# Refining a minibinder against an Enterocloster DUF4240 protein

The target is a DUF4240 domain-containing protein from Enterocloster, possibly a single domain of it: MDKDNEVKKERKYYTSGPGKPPIFIQAILYEKKMSAIDFFHLTDACLDWEKQGDDIAVIEPLVTLLAAWGDDLIFAFHDTMAELLYSLDTQKIAGDIYKDRSFSADEFLYIRCAALINSKRYYNDIVSGRRKLKGSLSFESILSVPAFAWARVHGKPENEYPHTTKYCYETMSNIEGWKGKTERED

The starting design is a 70-residue minibinder: VDLDDFDDEDLENLPVTALSLRRDDDDDDDGGTRRRRRIRRKIEERKKELLEEHRRDRREFLREKLGIDV

Structure prediction before any mutation:
């Protein structure tokens, strides 16, 4: 009998789950890319809002789901999250929040994170300017999900998370989103 | 929280992160305006409806996409 279990033991992210992954997960793993539609399905369905007030508990089902299918899913989720945050990183959106209050780069990132954990339509309305981000609504904890999932898969500290996203989402990384005001100067 | 920041569309389509907003017991000032009290009641009503919608949508997604029955 050959080493019939070695493949299963080496691929824990699809052997540790309830069998083979669902078809939409299989597509993500094959492409190593997550669509915005799939991203918003996960944030809409896999956050446990019964646990509101305890952000670690709220994000736990999403962390568990990403960890079940391994690094390619985790990194695809993180890349899509970064791209969506990058698109919100604009002087116009920041101006809607910080009209009469002090700007904080970290706070703006956390407020942008709130746009990621509702519907794709809500996000698109924010990007297009049809709706406004609310400065009182933020969700920093979504930023921890990729590293938490990765750390669980590998039994390692979160600060050893190895992935660098295609888009940087720190505030003001989207140069095009901040050029309009500096060019006016008046 | 700044209740004047929430317009009619926000009250009808409350973002899910509003579930984390604490009930404003500390802002229970007897001199509060009728408008702010109405907005607060609407937000709390919408939060309850939003949580029920979330429970239903989460159950449906888990069953249909992941094969998990909750």
């Amino acid at each position: 009998m050959d080493k019939d279990n070695e493949v299963k033991k080496e691929r824990k992210y699809y052997t540790s789950g309830p069998g083979k992954p669902p078809i939409f997960i299989q597509a993500i793993l094959y492409e190593k890319k997550m669509s915005a539609i799939d991203f918003f399905h996960l944030t809409d369905a896999c956050l446990d809002w019964e646990k509101q007030g305890d952000d670690i508990a709220v994000i736990e089902p999403l962390v568990t789901l990403l960890a079940a299918w391994g690094d390619d899913l985790i990194f695809a989720f993180h890349d899509t999250m970064a791209e969506l945050l990058y698109s919100l990183d604009t002087q116009k959106i920041a101006g809607d929040i910080y009209k009469d209050r002090s700007f904080s780069a970290d706070e703006f990132l956390y407020i942008r994170c709130a746009a990621l954990i509702n519907s794709k339509r809500y996000y698109n309305d924010i990007v297009s300017g049809r709706r406004k981000l609310k400065g009182s609504l933020s969700f920093e904890s979504i930023l921890s999900v990729p590293a938490f999932a990765w750390a669980r898969v590998h039994g390692k500290p979160e600060n050893e998370y190895p992935h660098t996203t295609k888009y940087c989402y720190e505030t003001m990384s989207n140069i095009e989103g901040w050029k309009g005001k500096t060019e006016r100067e008046d | 929280v700044d209740l004047d920041d929430f317009d009619d569309e926000d009250l009808e389509n409350l973002p899910v992160t509003a579930l984390s907003l604490r009930r404003d017991d500390d802002d229970d000032d007897d001199g509060g305006t009728r408008r702010r009290r109405r907005i607060r009641r609407k937000i709390e009503e919408r939060k309850k409806e939003l949580l029920e919608e979330h429970r239903r949508d989460r159950r449906e997604f888990l069953r249909e996409k992941l094969g998990i029955d909750v």

The site has three parts. In the middle, the binder's short second helix lies against target Trp49, Ile117 and Asn118. On one side, its acidic N-terminal segment meets target Arg131, Lys134 and Leu137. On the other, its long third helix runs past target Glu50 and Ala45 toward Phe24 and Leu65.

All structures and binding effects described here are inferred by computation, not observed in experiments. In each round, replacements are made in the best design so far, the incumbent, and the variant is compared with it.

## The short helix and target Trp49

Round 1 introduces T17P and S20A, a pair predicted to be severely damaging. Binder Thr17 packs against target Ala114 and Ile117, while Ser20 only grazes target Trp49 and Gln52. The variant has no reliable binding pose, so its contacts cannot be read. Proline lacks a backbone NH and restricts the chain, which may disturb this central helix.

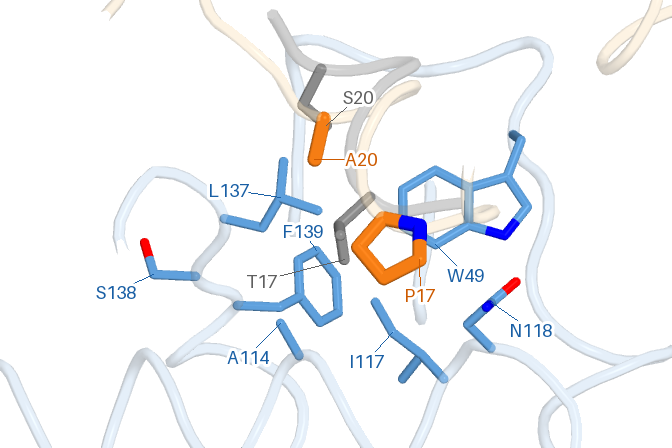
T17P and S20A near target Trp49, Ala114, Ile117 and Asn118, with old side chains in gray, new ones in orange and target residues in blue. Dashes in these pictures mark polar contacts in a single prediction; the discussion ignores those that don't recur across predictions.

Round 2 combines V16I, L50F and H54N, and the predicted damage is heavy. Binder Val16 nestles against target Trp49, Ile117 and Asn118, whereas Leu50 has no lasting contact. Binder His54 rests on target Trp49 and hydrogen-bonds to the backbone of Leu47. A shorter, nonaromatic asparagine may be unable to do both jobs, but no dependable pose emerges to test that idea.

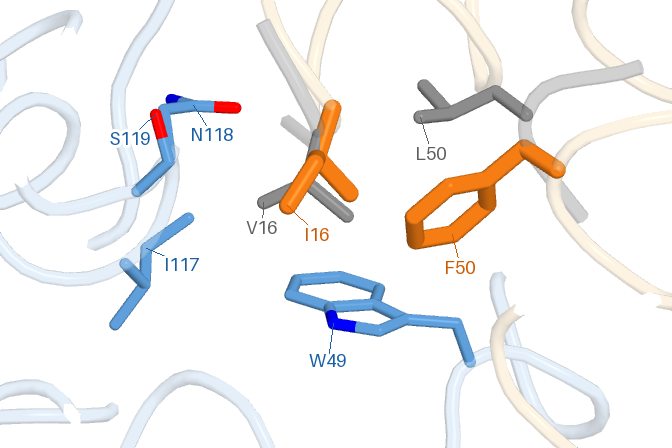
V16I and L50F, with target Trp49, Ile117, Asn118 and Ser119.

In round 3, V16A, L19F and K65R are together predicted to be very damaging. Binder Val16 and Leu19 both touch target Trp49, and Lys65 lies on target Phe24. The variant cannot be placed with confidence. Shrinking one neighbour of the tryptophan while enlarging another could spoil the fit around its ring.

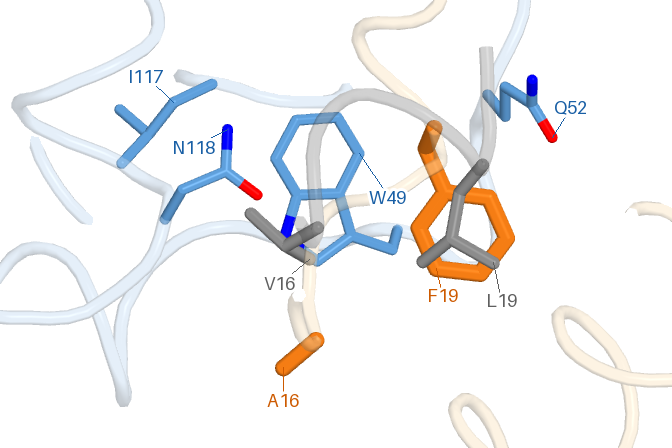
V16A and L19F, with target Trp49, Gln52, Ile117 and Asn118.

Round 4 pairs V16I with S20E and is predicted to be advantageous. Binder Ile16 keeps the valine's packing partners, and its backbone now hydrogen-bonds to target Asn118. Where serine hardly reached the target, binder Glu20 packs against Trp49 and Phe139, although its charge comes near that of target Asp55. Fuller packing may outweigh this repulsion. Both replacements enter the incumbent, and the failure in round 2 now looks more likely to stem from L50F or H54N.

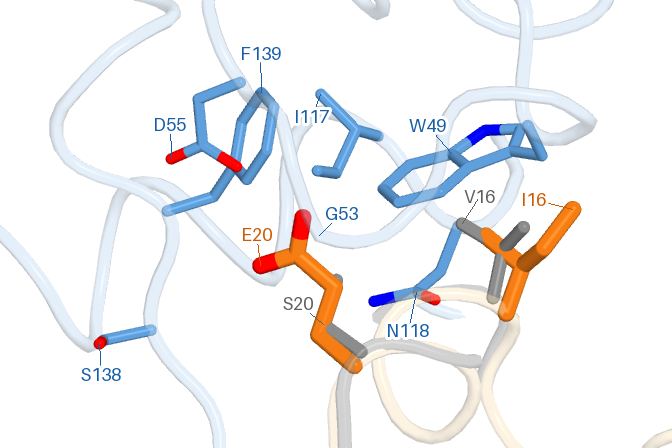
V16I and S20E, with target Trp49, Asp55, Ile117, Asn118 and Phe139.

Round 5 tries A18L, E20K and L51P, with a strongly damaging predicted effect. Binder Ala18 just brushes target Leu137, and Leu51 packs on target Trp49 and Glu50. A lysine in place of binder Glu20 might seem a good match for target Asp55, but the variant yields no trustworthy pose in which to check. Proline at 51 is a plausible cause, since it removes a packing side chain and can break the long helix.

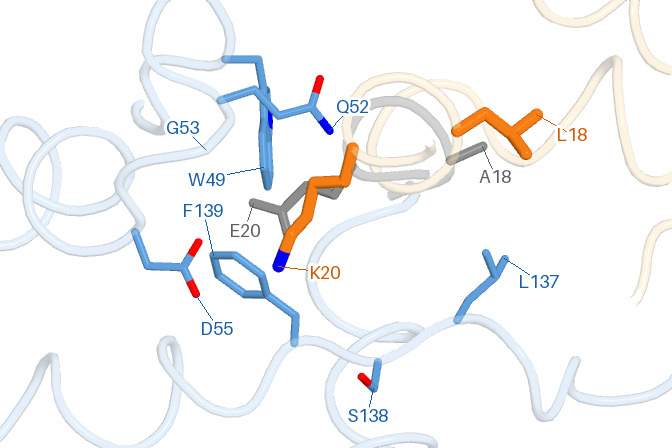
E20K and A18L, with target Trp49, Asp55, Leu137 and Phe139.

The replacements in round 6, L19D and G67S, are predicted to be highly damaging. Binder Gly67 has no steady partner, while Leu19 lies against target Trp49. No convincing complex forms in the model. Aspartate would put a charge, costly to strip of water, where a hydrophobic side chain covers the ring.

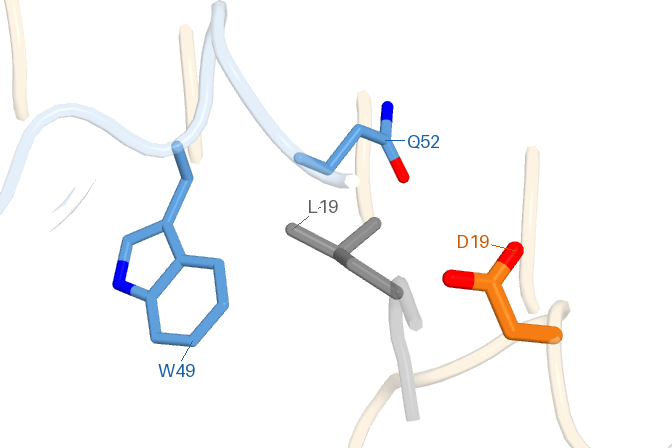
L19D laid onto the earlier design's pose, beside target Trp49 and Gln52.

## The N-terminal segment and the central contacts

Round 7 makes E9R and I16V, and the prediction is severe damage. Binder Glu9 packs against target Arg131. Its successor, Arg9, forms a salt bridge with target Asp125 and a hydrogen bond to the backbone of Arg130, but brings positive charge close to Arg121 and Arg131. Binder Val16 keeps its contacts with target Trp49 and Asn118 and loses Ile117. Repulsion, thinner packing or both may be responsible, and the new salt bridge does not rescue the variant.

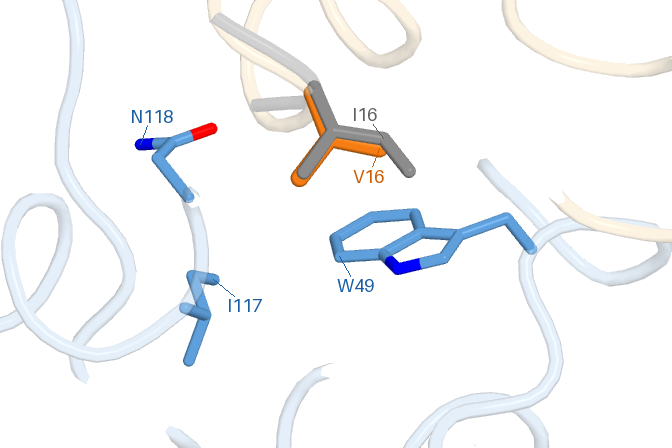
I16V, with target Trp49, Ile117 and Asn118.

I16Q and D69G, in round 8, are predicted to be deeply damaging. Binder Asp69 makes no persistent contact, so suspicion falls on the loss of Ile16 from its place among target Trp49, Ile117 and Asn118. The variant's pose is unresolved, but a flexible, polar glutamine probably fills that space less well than a branched hydrocarbon.

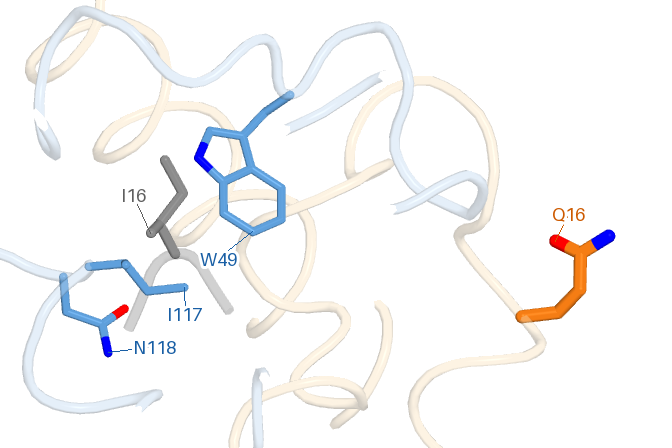
I16Q laid onto the earlier design's pose, with target Trp49, Ile117 and Asn118.

## The long helix and the flanks of the site

Round 9 brings P15A and L66A, predicted to be very damaging in combination. Binder Pro15 packs on target Asn118, Tyr122 and Leu137, and Leu66 on target Pro22, Phe24 and Leu65. The variant has no reliable placement. Alanine removes nonpolar surface at two distant points of the interface, and either loss could matter.

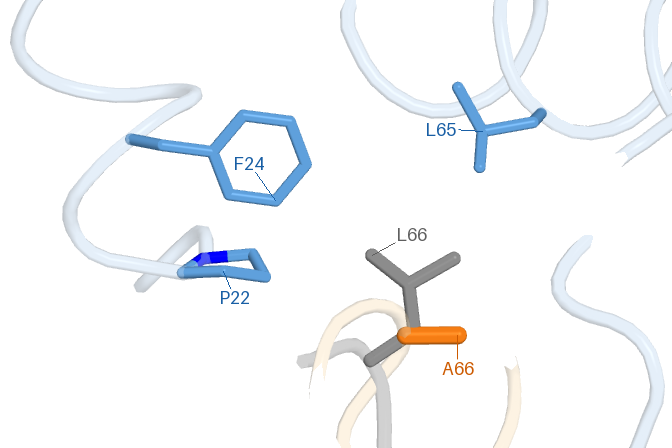
L66A laid onto the earlier design's pose, with target Pro22, Phe24 and Leu65.

For round 10, with E9K and R58M, heavy damage is predicted. Binder Glu9 lies on target Arg131, while Arg58 packs against target Ala45 and hydrogen-bonds to its backbone. No credible pose results. Methionine cannot donate that bond, and lysine, like the arginine of round 7, would bring positive charge toward a basic patch.

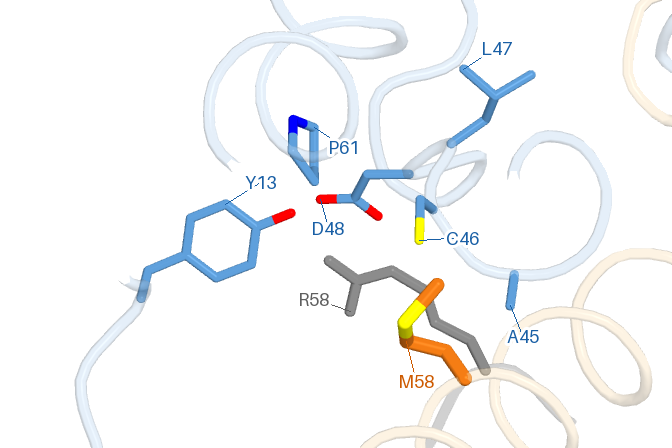
R58M laid onto the earlier design's pose, with target Ala45, Leu47, Asp48 and Pro61.

Round 11 tests A18M and L51I, which are predicted to be severely damaging. Binder Met18 packs on target Leu137, which alanine scarcely touched, and Ile51 keeps the leucine's contacts with target Trp49 and Glu50. Elsewhere, binder Glu20 loses target Phe139, and binder Arg58 no longer packs on target Ala45. These losses suggest a shift in seating, though they hardly explain so large a setback.

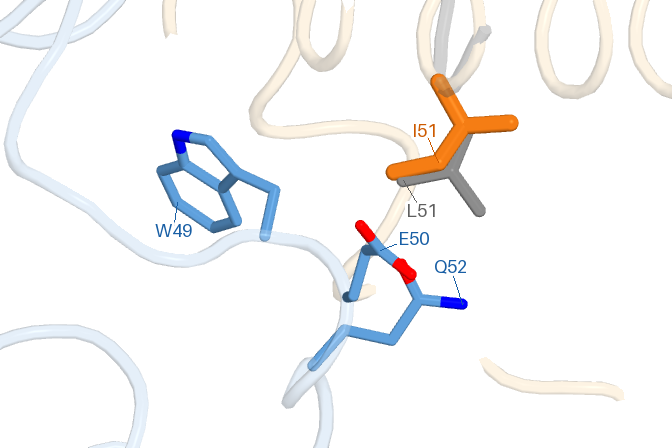
L51I, with target Trp49, Glu50 and Gln52.

In round 12, T17S, D57Y and K65R are jointly predicted to be advantageous. In the incumbent, binder Thr17 hydrogen-bonds to target Asn118 through both backbone and side chain. Serine preserves this bonding while giving up the packing on target Ala114 and Ile117. Binder Asp57 has no steady contact, whereas Tyr57 packs on target Asp44 and Ala45. Binder Arg65, like the lysine, only skims the target.

Binder Glu20 also trades target Phe139 for a hydrogen bond to the backbone of Gly53, and binder Leu66 gains target Ile25. The tyrosine is an appealing explanation, since it adds contact and removes a negative charge near an acidic residue, but its effect is not isolated. All three replacements are carried forward.

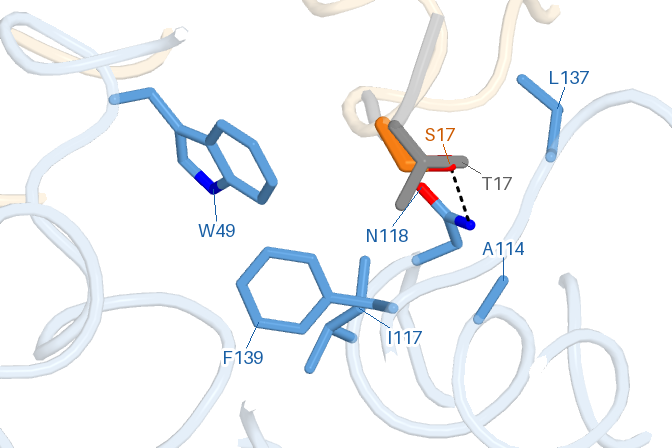
T17S, with target Trp49, Ala114, Ile117 and Asn118.

## Around and along the binding face

Round 13 introduces G32L, I39V and K48P, a set predicted to be advantageous. None of these binder positions touches the target steadily before or after, and binder Glu9 loses its packing on target Arg131. The contacts therefore do not explain the gain, which may reflect a change in the binder's own shape. This variant becomes the incumbent.

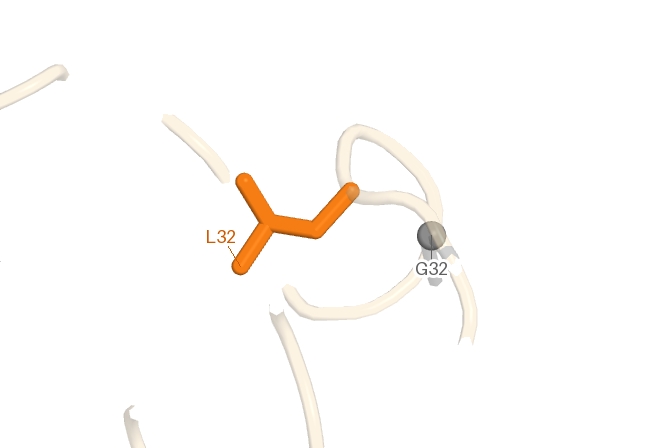
G32L, with no target residue close enough to be drawn.

V1H, D2S and R58W make up round 14 and are predicted to be strongly damaging. Binder Val1 and Asp2 merely graze target Ser136, but Arg58 bonds to the backbone of target Ala45 and packs on Pro61. The variant finds no dependable pose. As with methionine in round 10, tryptophan may be a poor substitute for arginine's long, flexible hydrogen-bond donor.

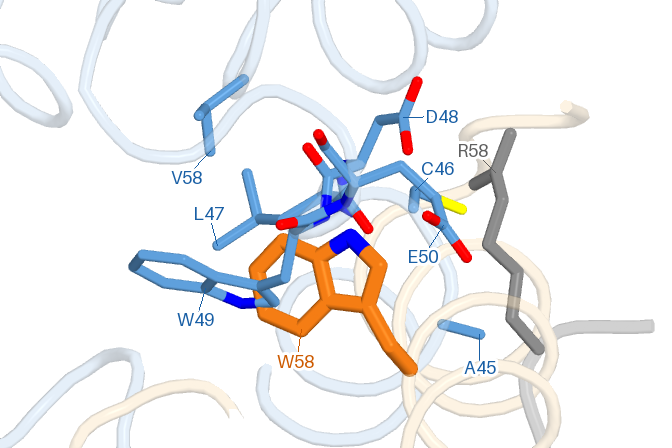
R58W laid onto the earlier design's pose, with target Ala45, Leu47, Trp49 and Val58.

Round 15 combines E20Q, Y57H and F61W, which are predicted to be tolerated, with essentially no net change. Binder Gln20 stays on target Trp49, regains Phe139 and turns the repulsion with Asp55 into a hydrogen bond, but loses Gln52 and the bond to Gly53. Binder His57 packs on target Asp44 and Ala45 as tyrosine does. Binder Trp61 adds target Phe24 to the phenylalanine's contacts with His41 and Ala45, while binder Arg58 loses target Pro61. Gains and losses may cancel, and the incumbent stays.

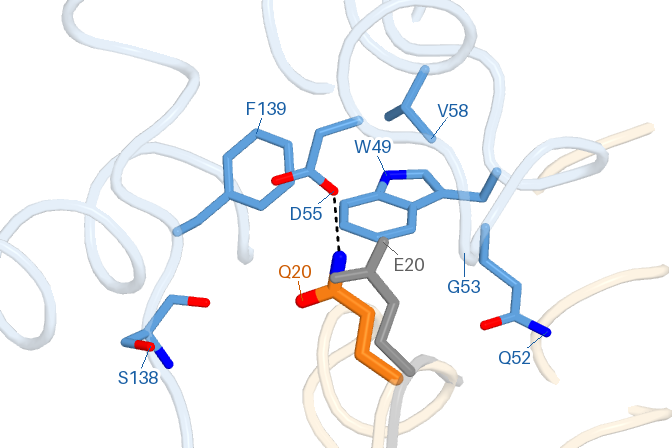
E20Q, with target Trp49, Gln52, Gly53, Asp55 and Phe139.

Round 16 applies P15S, R55A and L66F, and severe damage is predicted. Binder Pro15 sits against target Asn118, Tyr122 and Leu137, Arg55 forms a salt bridge with target Glu50, and Leu66 packs on target Phe24, Ile25 and Leu65. The variant cannot be positioned reliably. Serine offers less nonpolar surface, alanine cannot form the salt bridge, and phenylalanine may crowd the leucine's place, so any of them could contribute.

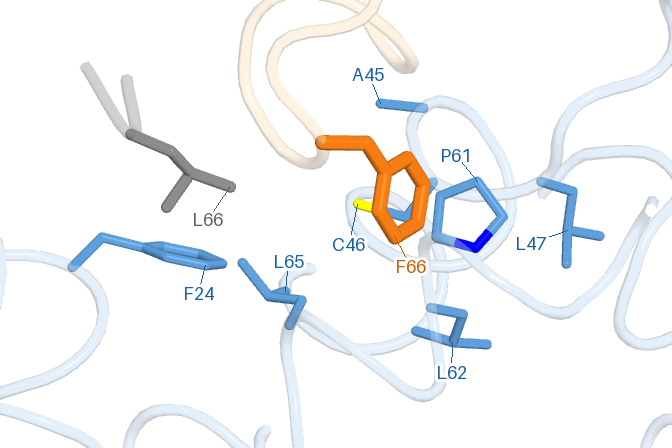
L66F laid onto the earlier design's pose, with target Phe24, Pro61, Leu62 and Leu65.

## What the target asks of a binder

The best design overall comes from round 13: VDLDDFDDEDLENLPISALELRRDDDDDDDGLTRRRRRVRRKIEERKPELLEEHRRYRREFLRERLGIDV

It carries V16I, T17S, S20E, G32L, I39V, K48P, D57Y and K65R. It is predicted to be far better than the start, with a confidently modelled interface.

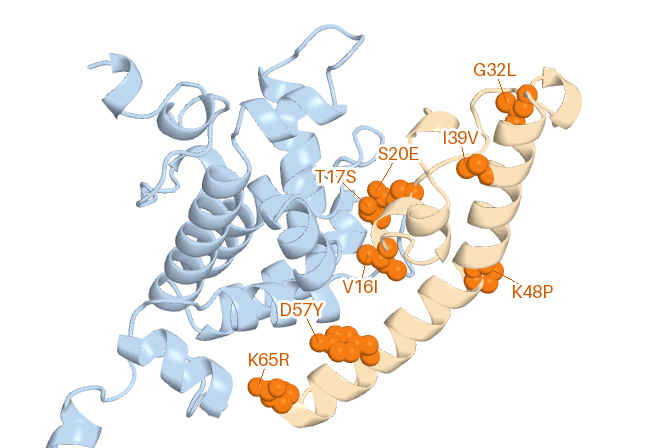
The whole final complex, with the target in pale blue, the binder in pale orange and the side chains that differ from the start as orange spheres.

Since every round changes several residues, preferences at single positions remain inferences. The predictions favor a binder that surrounds target Trp49, with aliphatic side chains at binder positions 16, 19 and 51, and His54 both packing on the ring and bonding to the nearby target backbone. A small hydroxyl side chain at binder position 17 suits target Asn118, and glutamate or glutamine at 20 has the length to pack on Trp49 while hydrogen-bonding beside it.

On one flank, they favor keeping binder Pro15 against target Tyr122 and Leu137, Phe6 and Leu21 on Leu137, and Asp10 paired with target Arg131 and Lys134. On the other, they favor binder Arg55 for target Glu50, Arg58 for the backbone of target Ala45, aromatic rings at binder positions 57 and 61, and Leu66 in the hydrophobic patch around target Phe24.

The changes to avoid, by these predictions, are positive charge at binder position 9, a small or polar side chain at 16, aspartate at 19, proline at the contact positions 17 and 51, and loss of Pro15, His54, Arg58 or Leu66.